Nanobody variants against a putative bacterial pterin-4-alpha-carbinolamine dehydratase

Target sequence: MSLADHKCIPCRGGVPPLPADRTQNLLQELGRGWALNAQGHLERLYTFKDFAQSLAFANKVGAVAEAEGHHPDLYVAWGKCTVEIWTHKINGLTESDFYLAAKADREFEPFRAGA

Starting nanobody: EVQLVESGGGLVQPGGSLTLSCAASGSTSSINRMAWYRQAPGKKRELVAGINFRGSIWYMDSVKGRFTISRDNAKNSVYLQMNSLRAEDTAVYYCAATRYDSDGYMIFYWGQGTLVTVSS

Co-folded model of the target and the binder:
């Protein structure tokens, strides 16, 4: 079962963030486009040919986030979309952050195939 | 490339204050985030405070209200004002920065660290 096939689970707070070893294992499973940024959040930069494609991708990620009840920060610019994911209620990472990241990667596949 | 140099560490009594500085040099216009981490002996490195390219700021819970991160773009520097210091704040403090390379991969840069000791 891939990471993208798991449902995101709402965080009510009071749970600990993922331990460092589990976080590293999940990062390896996600792939090389994702990293922990300087704030410890999951982050990936996606690139596109123009603004229209970067905005279309952002909208597809937004639709997934709404359906899952787990939301990223999205930064859209001409030819670029940065996706940042963490669990605000615990100020850290949960498994759902990694599930959303994998779902964002799945939404990117049709854009990768285009020229 | 990016080089980071921290300064401002030292010995201070509980309740005291210190200002840490981190000067960035090299390809500094491509930096998208900067942060302060700390590592106490026998513990894992932990994120203390961060600032992104839009100036959005966040802090770990135990330092909120005591520490303030700021950035001076003209000097390519980031600062950590540490007030009401406690013994638990004793650590080596590291400046970190990230940028994206031309292939879209995130690159992490670290300074050498500056020691902060809070002791009576």

The site on the dehydratase lay across several strands and their neighboring loops. It combined the target's acidic Glu43, Asp73 and Glu84 and polar Asn37 and Gln39 with packing surfaces at Ala35, Ala38, Leu45 and Tyr75. All structures and outcomes described here were computed from a structural model and remain plausible predictions, untested by experiment.

Each variant was made from the best design so far, the incumbent, and compared with it. Mutations were always in the binder. Numbering runs sequentially along each chain and follows no antibody scheme.

The first variant combined Trp58 to Glu in CDR2 with Met106 to Asn in CDR3. Trp58 had grazed target Gln39 and Asn91, while Met106 had rested against target Ala35, Asn37 and Glu43. Predicted affinity decreased, and the starting design was kept. The model could not place the variant reliably. Trading two largely nonpolar side chains for polar ones probably cost packing, though their effects could not be separated.

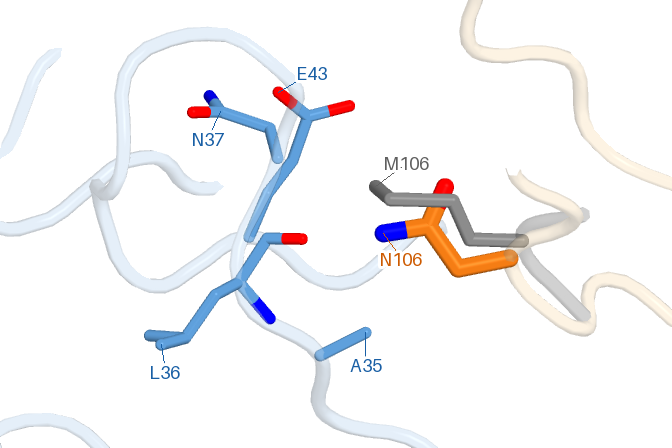
Met106 to Asn is overlaid on the incumbent's pose, with the old side chain gray, the new one orange, and target Ala35, Leu36, Asn37 and Glu43 blue. In every panel, a dashed line is a polar contact in that particular model; the description keeps to bonds found in a majority of the models.

Gly50 to Leu in CDR2 was paired with Tyr100 to Arg in CDR3. Gly50 had just reached target Gln39, and Tyr100 had hydrogen-bonded to target Glu43 while lying against it and Leu45. The pair was predicted to impair binding and was dropped. No dependable pose emerged. Arginine's charge may have been a poor substitute for the ring's fit, or leucine may have lacked room.

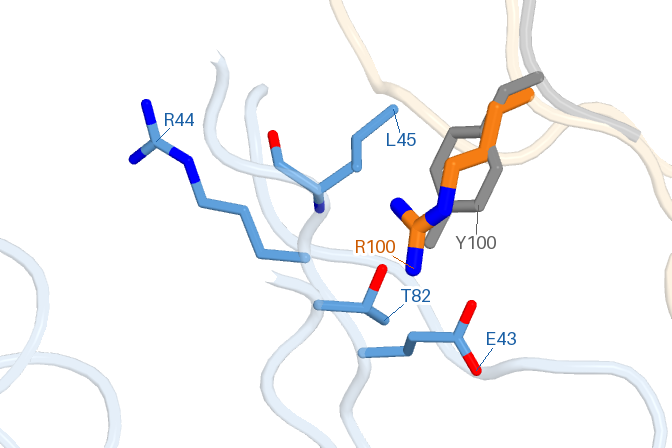
Tyr100 to Arg is overlaid on the incumbent's pose near target Glu43, Arg44 and Leu45.

Tyr59 to Ala in CDR2 came with Tyr105 to Gln in CDR3. Tyr59 had brushed target Asn91, and Tyr105 had leaned on the target loop at Arg32 and Gly33. Predicted binding was improved, and this variant became the incumbent. Ala59 made no lasting contact, and Gln105 touched the loop only lightly. Both rings seemed dispensable, but the contacts did not explain the gain.

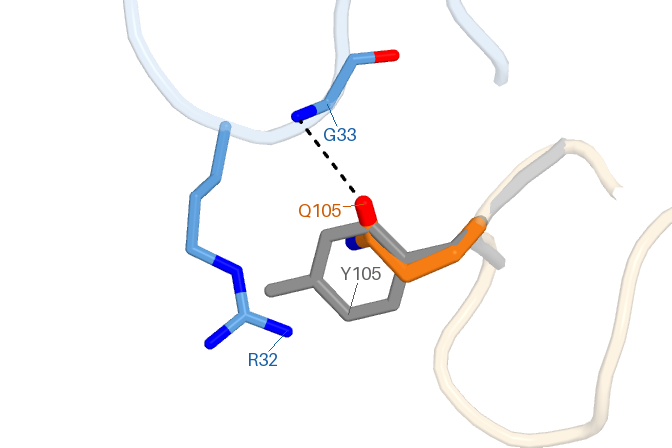
Tyr105 to Gln is shown beside target Arg32 and Gly33.

In CDR1, Asn32 to Tyr replaced a residue that had hydrogen-bonded to target Glu43. The mutation was predicted to be strongly deleterious and was discarded. The complex could no longer be modelled with confidence. A long aromatic side chain probably could not fit where the short amide met the carboxylate.

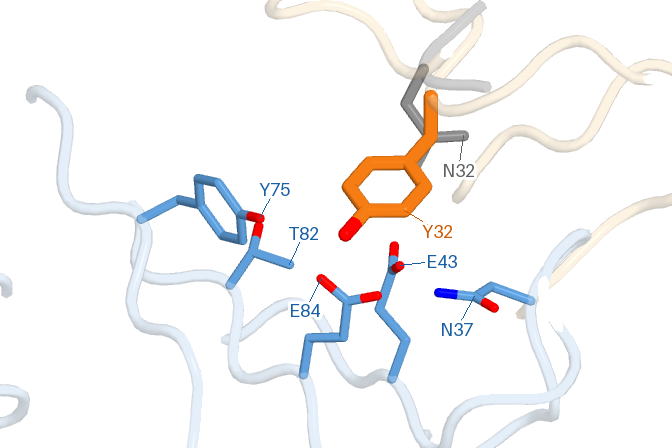
Asn32 to Tyr is overlaid on the incumbent's pose among target Asn37, Glu43, Tyr75 and Glu84.

Met106 to Leu altered the side chain lying across target Ala35, Asn37 and Glu43. Predicted binding was reduced, so methionine stayed. Leucine kept the first two contacts but missed Glu43. Elsewhere, binder Ser56 and Trp58 gained hydrogen bonds to target Gln39 and Asn91, respectively, while binder Tyr37 lost its bond to the backbone of target Ala38. The shorter, branched chain apparently followed this surface less well despite its similar hydrophobicity.

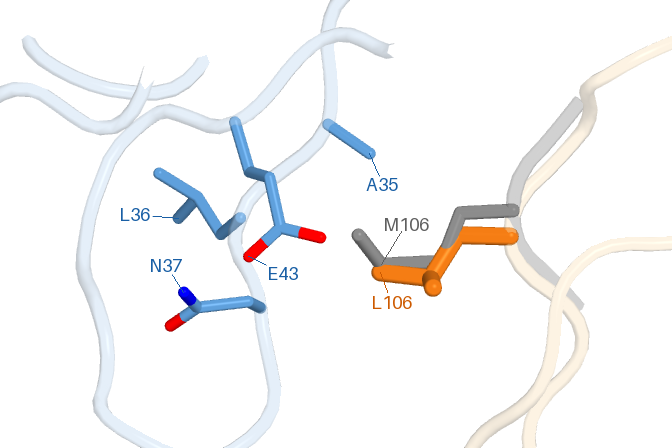
Met106 to Leu is shown against target Ala35, Leu36, Asn37 and Glu43.

Met106 to Tyr put a ring in place of the same chain over target Ala35, Asn37 and Glu43. Predicted affinity decreased sharply, and the incumbent stood. No reliable pose was found, perhaps because a rigid ring was too bulky for the space that flexible methionine had occupied.

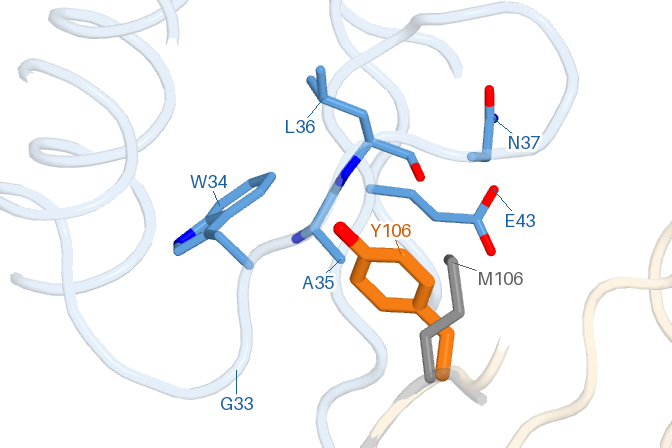
Met106 to Tyr is overlaid on the incumbent's pose near target Trp34, Ala35, Asn37 and Glu43.

The binder's own Ala35, in CDR1, had lightly touched target Ala38. Ala35 to Phe was predicted to impair binding severely and was not kept. Its placement was uncertain, but the added bulk plausibly disturbed the close approach to that target loop.

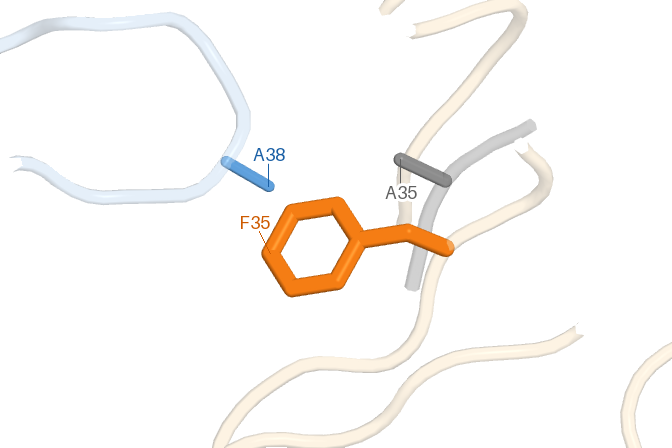
Binder Ala35 to Phe is shown next to target Ala38.

Asn32 to Val was combined with Thr98 to Asp in CDR3. Asn32 had supplied a hydrogen bond to target Glu43, and Thr98 had skimmed target Ala38. Predicted binding was greatly reduced, and neither mutation was retained. The model gave no trustworthy arrangement. Valine's side chain cannot donate a hydrogen bond, and aspartate brought negative charge toward an acidic site, so either could have been responsible.

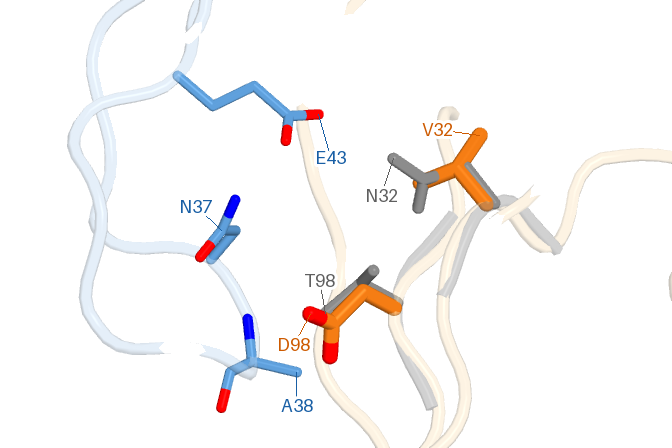
Asn32 to Val and Thr98 to Asp are overlaid on the incumbent's pose by target Asn37, Ala38 and Glu43.

Ser56 to Arg in CDR2 and Gly104 to Ala in CDR3 changed two residues that had made no consistent contact with the target. Predicted affinity increased, and both were carried forward. Arg56 formed a salt bridge with target Asp73 and a hydrogen bond to Tyr75. Ala104 settled against target Leu45, while binder Tyr100 stopped packing against target Glu43 but kept its hydrogen bond. The complementary charge, the added methyl group or both may have helped.

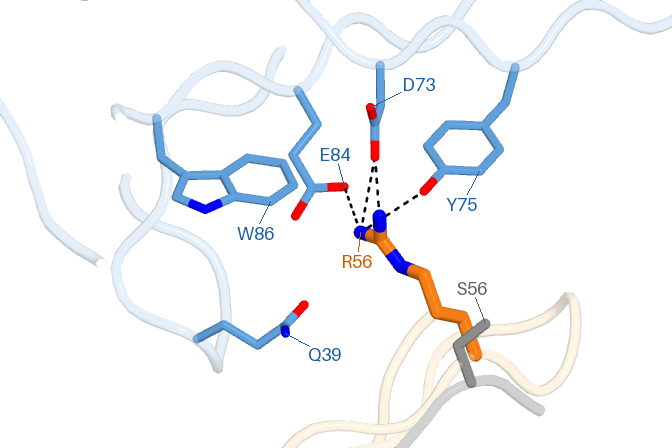
Ser56 to Arg is shown with target Gln39, Asp73, Tyr75 and Glu84.

Tyr100 to Phe removed only the hydroxyl from a residue that had bonded to target Glu43 and rested on Leu45. This was predicted to be highly deleterious, and tyrosine stayed. The variant had no well-defined pose. Since the ring remained, the likeliest cause was the loss of the hydrogen bond.

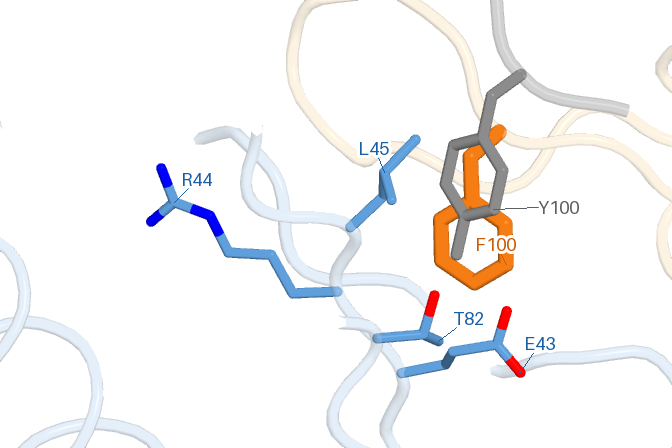
Tyr100 to Phe is overlaid on the incumbent's pose beside target Glu43, Leu45 and Thr82.

Binder Ala35 to Tyr was tried with Arg56 to Tyr. The alanine had grazed target Ala38, and the arginine had engaged target Asp73 and Tyr75. Predicted affinity decreased, leaving the incumbent in place. Tyr35 packed against target Ala38, but Tyr56 found no steady partner. Binder Arg33 lost its contacts with target Asn37 and Gln39, and binder Tyr37 lost its bond to the Ala38 backbone. A ring could thus fit at position 35, seemingly at its neighbors' expense, although the missing salt bridge may also have mattered.

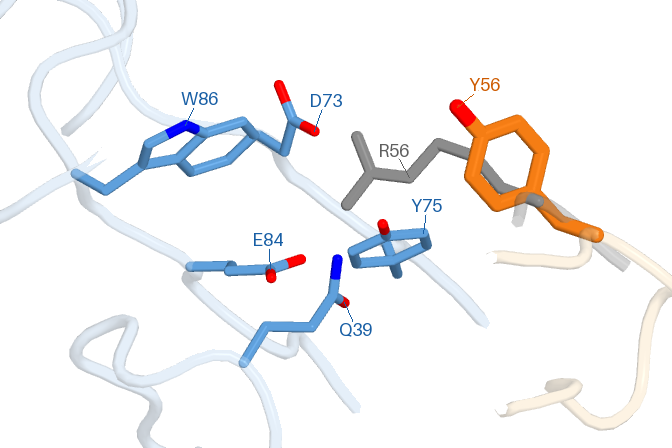
Arg56 to Tyr is shown near target Asp73, Tyr75, Glu84 and Trp86.

Trp58 to His accompanied Gln105 to Tyr, a return to the starting residue. Trp58 had lain against target Gln39, and Gln105 had brushed target Arg32 and Gly33. Together they were predicted to impair binding greatly and were set aside. The pose became unreliable. Histidine may have covered Gln39 less well, and the result also fitted a preference for glutamine at 105, but neither effect was isolated.

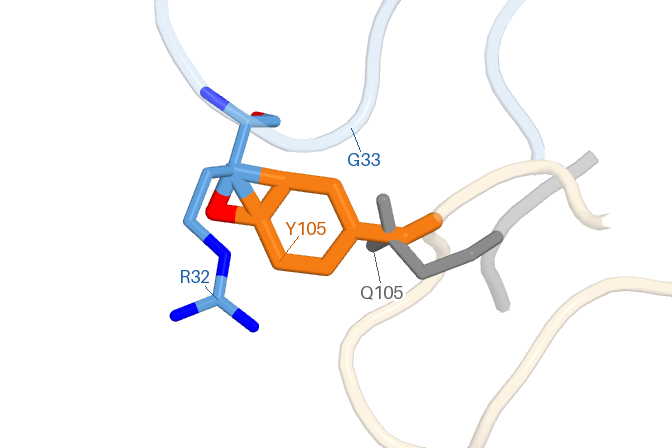
Gln105 to Tyr is shown beside target Arg32 and Gly33.

Arg33 to Tyr in CDR1 was paired with Phe108 to Arg in CDR3. Both original residues had packed against target Asn37 and Ala38, and Arg33 had also hydrogen-bonded to target Gln39 and formed salt bridges with Glu43 and Glu84. Predicted affinity decreased steeply, and the pair was dropped. No credible complex was obtained. Changing both residues over Asn37 and Ala38 may have disrupted the packing on that patch.

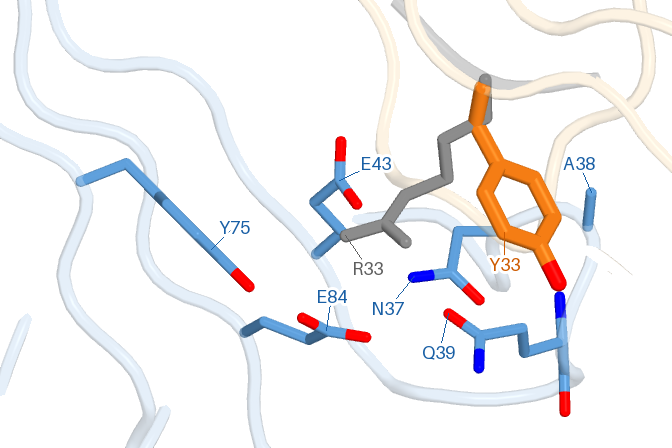
Arg33 to Tyr is overlaid on the incumbent's pose among target Asn37, Ala38, Gln39, Glu43 and Glu84.

Met106 to Arg introduced a positive charge where methionine had covered target Ala35, Asn37 and Glu43. Predicted binding was much reduced, and the incumbent was retained. The model did not settle on a pose. Despite the nearby glutamate, this position appeared to depend more on snug packing than on opposite charge.

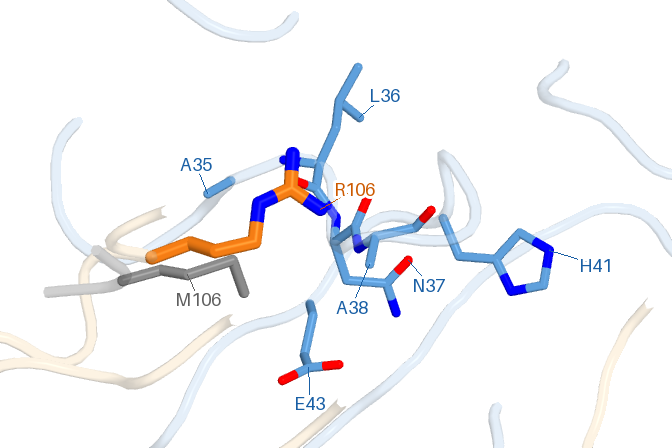
Met106 to Arg is overlaid on the incumbent's pose near target Ala35, Asn37, His41 and Glu43.

Arg33 to Tyr was next combined with Arg56 to Leu. Arg33 had contacted target Asn37, Ala38, Gln39, Glu43 and Glu84, while Arg56 had reached target Asp73 and Tyr75. The combination was predicted to be deleterious and was not adopted. Tyr33 hydrogen-bonded to target Asn37 and Glu43 and lay against Asn37 and Ala38. Leu56 had no persistent contact, though binder Arg54 gained a hydrogen bond to target Tyr75. Since Tyr33 was accommodated, losing Arg56 was a plausible cost, and Phe108 to Arg looked more suspect in the earlier pair.

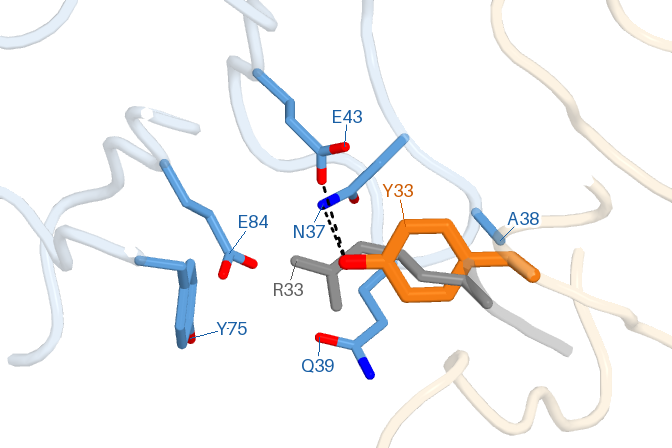
Arg33 to Tyr is shown with target Asn37, Ala38, Gln39 and Glu43.

Tyr100 to Lys replaced the phenol that had bonded to target Glu43 and leaned on Leu45. A large decrease in predicted affinity followed, and the mutation was discarded. The binder could not be positioned with confidence. A flexible cation presumably could not reproduce a hydroxyl held in place by a flat ring.

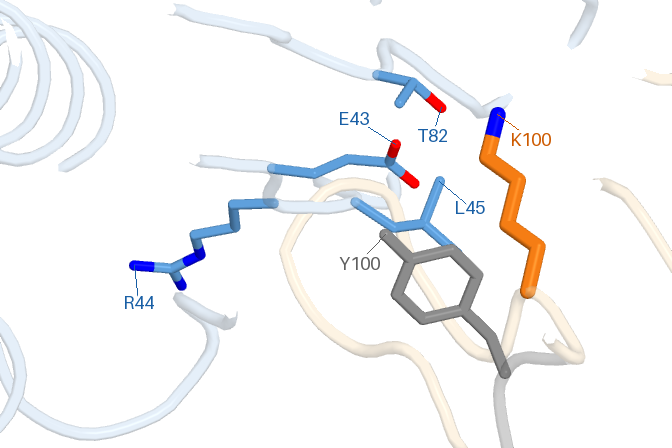
Tyr100 to Lys is overlaid on the incumbent's pose by target Glu43, Arg44 and Leu45.

Met106 to Gln put a polar chain of similar length where methionine had met target Ala35, Asn37 and Glu43. It was predicted to impair binding heavily, so methionine was kept. Gln106 hydrogen-bonded to the backbone of target Ala35 and still touched Asn37, but the binder shifted, separating its Leu47 from target Ala38 and its Trp58 from target Gln39. Satisfying the amide may have pulled the wider interface out of alignment.

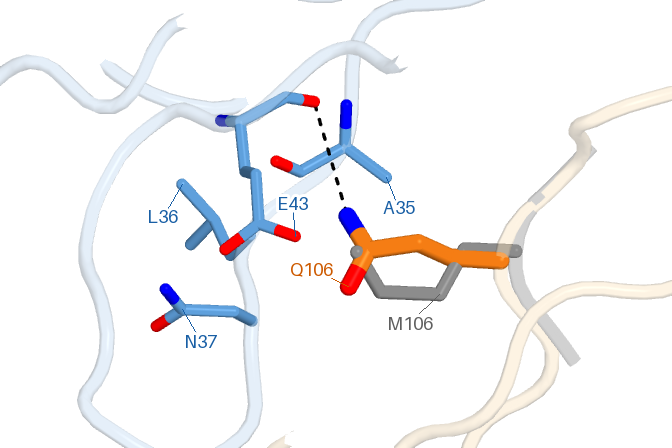
Met106 to Gln is shown against target Ala35, Leu36, Asn37 and Glu43.

Phe53 to Trp enlarged a CDR2 ring that had rested on target Tyr75. The mutation was predicted to be beneficial and joined the incumbent. Trp53 kept that contact and extended to target Thr82, although binder Leu47 no longer packed against target Ala38. The broader indole probably covered more of the strand surface.

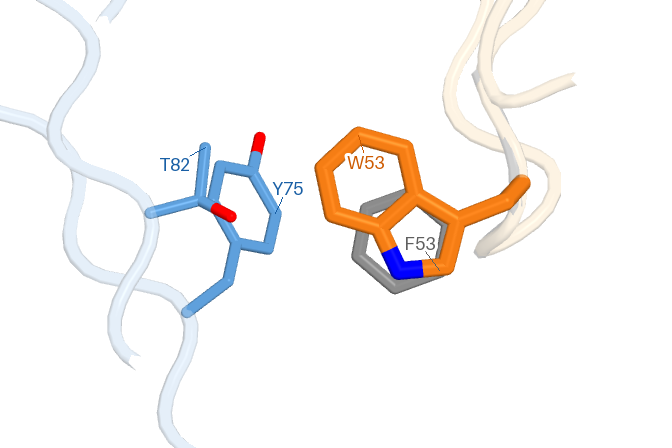
Phe53 to Trp is shown beside target Tyr75 and Thr82.

Arg33 to Ala shortened a side chain that had packed against target Asn37, hydrogen-bonded to Gln39 and formed salt bridges with Glu43 and Glu84. Predicted affinity increased, and the variant became the incumbent. Ala33 only grazed target Ala38. Binder Arg56 gained a hydrogen bond to target Gln39 and binder Trp58 gained one to the backbone of target Ala38, while binder Trp53 lost contact with target Thr82. Arg33's interactions may not have repaid the cost of burying a large charged group, and its removal may have let CDR2 engage in its place.

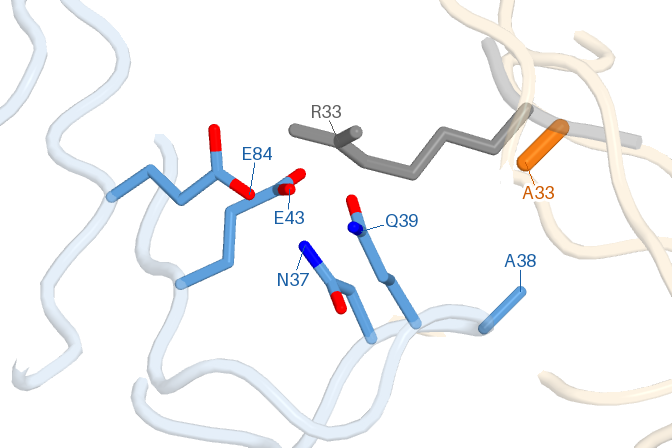
Arg33 to Ala is shown among target Asn37, Ala38, Gln39, Glu43 and Glu84.

That variant was the best overall, with predicted binding greatly improved over the start and a confidently modelled interface. It carried Arg33 to Ala, Phe53 to Trp, Ser56 to Arg, Tyr59 to Ala, Gly104 to Ala and Tyr105 to Gln.

Final nanobody: EVQLVESGGGLVQPGGSLTLSCAASGSTSSINAMAWYRQAPGKKRELVAGINWRGRIWAMDSVKGRFTISRDNAKNSVYLQMNSLRAEDTAVYYCAATRYDSDAQMIFYWGQGTLVTVSS

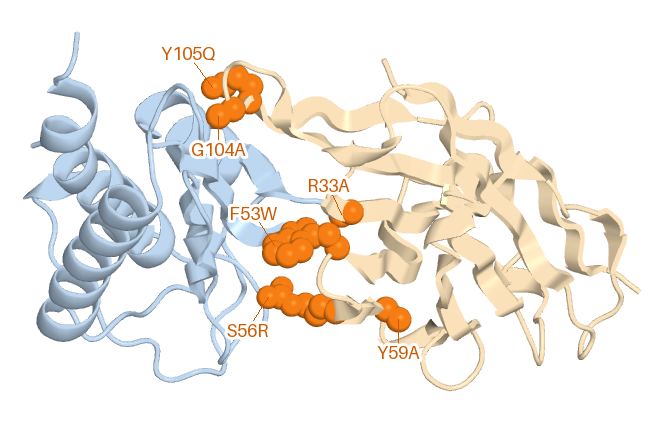
The final complex is shown with the target pale blue, the binder pale orange, and side chains that differ from the start as orange spheres.

The predictions favored a binder that met target Glu43 with two neutral hydrogen-bond donors, Asn32 and Tyr100, with the tyrosine ring and binder Ala104 covering target Leu45. At binder position 106, flexible methionine across target Ala35, Asn37 and Glu43 was preferred to every branched, aromatic, polar or charged replacement tried. Binder Phe108 and Trp58 supplied aromatic packing along target Asn37 to Gln39, and both Trp58 and framework Tyr37 hydrogen-bonded to the backbone of target Ala38.

Around this core, the predictions favored a broad ring at binder position 53 against target Tyr75, and small residues at binder positions 33 and 35. The best design also had Arg56 reaching target Asp73, Glu84 and Gln39, and Gln105 bonding to the backbone of target Gly33, though positions 56, 58, 104, 105 and 108 were only ever changed in pairs. The predictions argued against removing the Tyr100 hydroxyl, crowding binder positions 32 and 35, and adding positive charge simply because target Glu43 was near: neutral residues did best at binder positions 33, 100 and 106.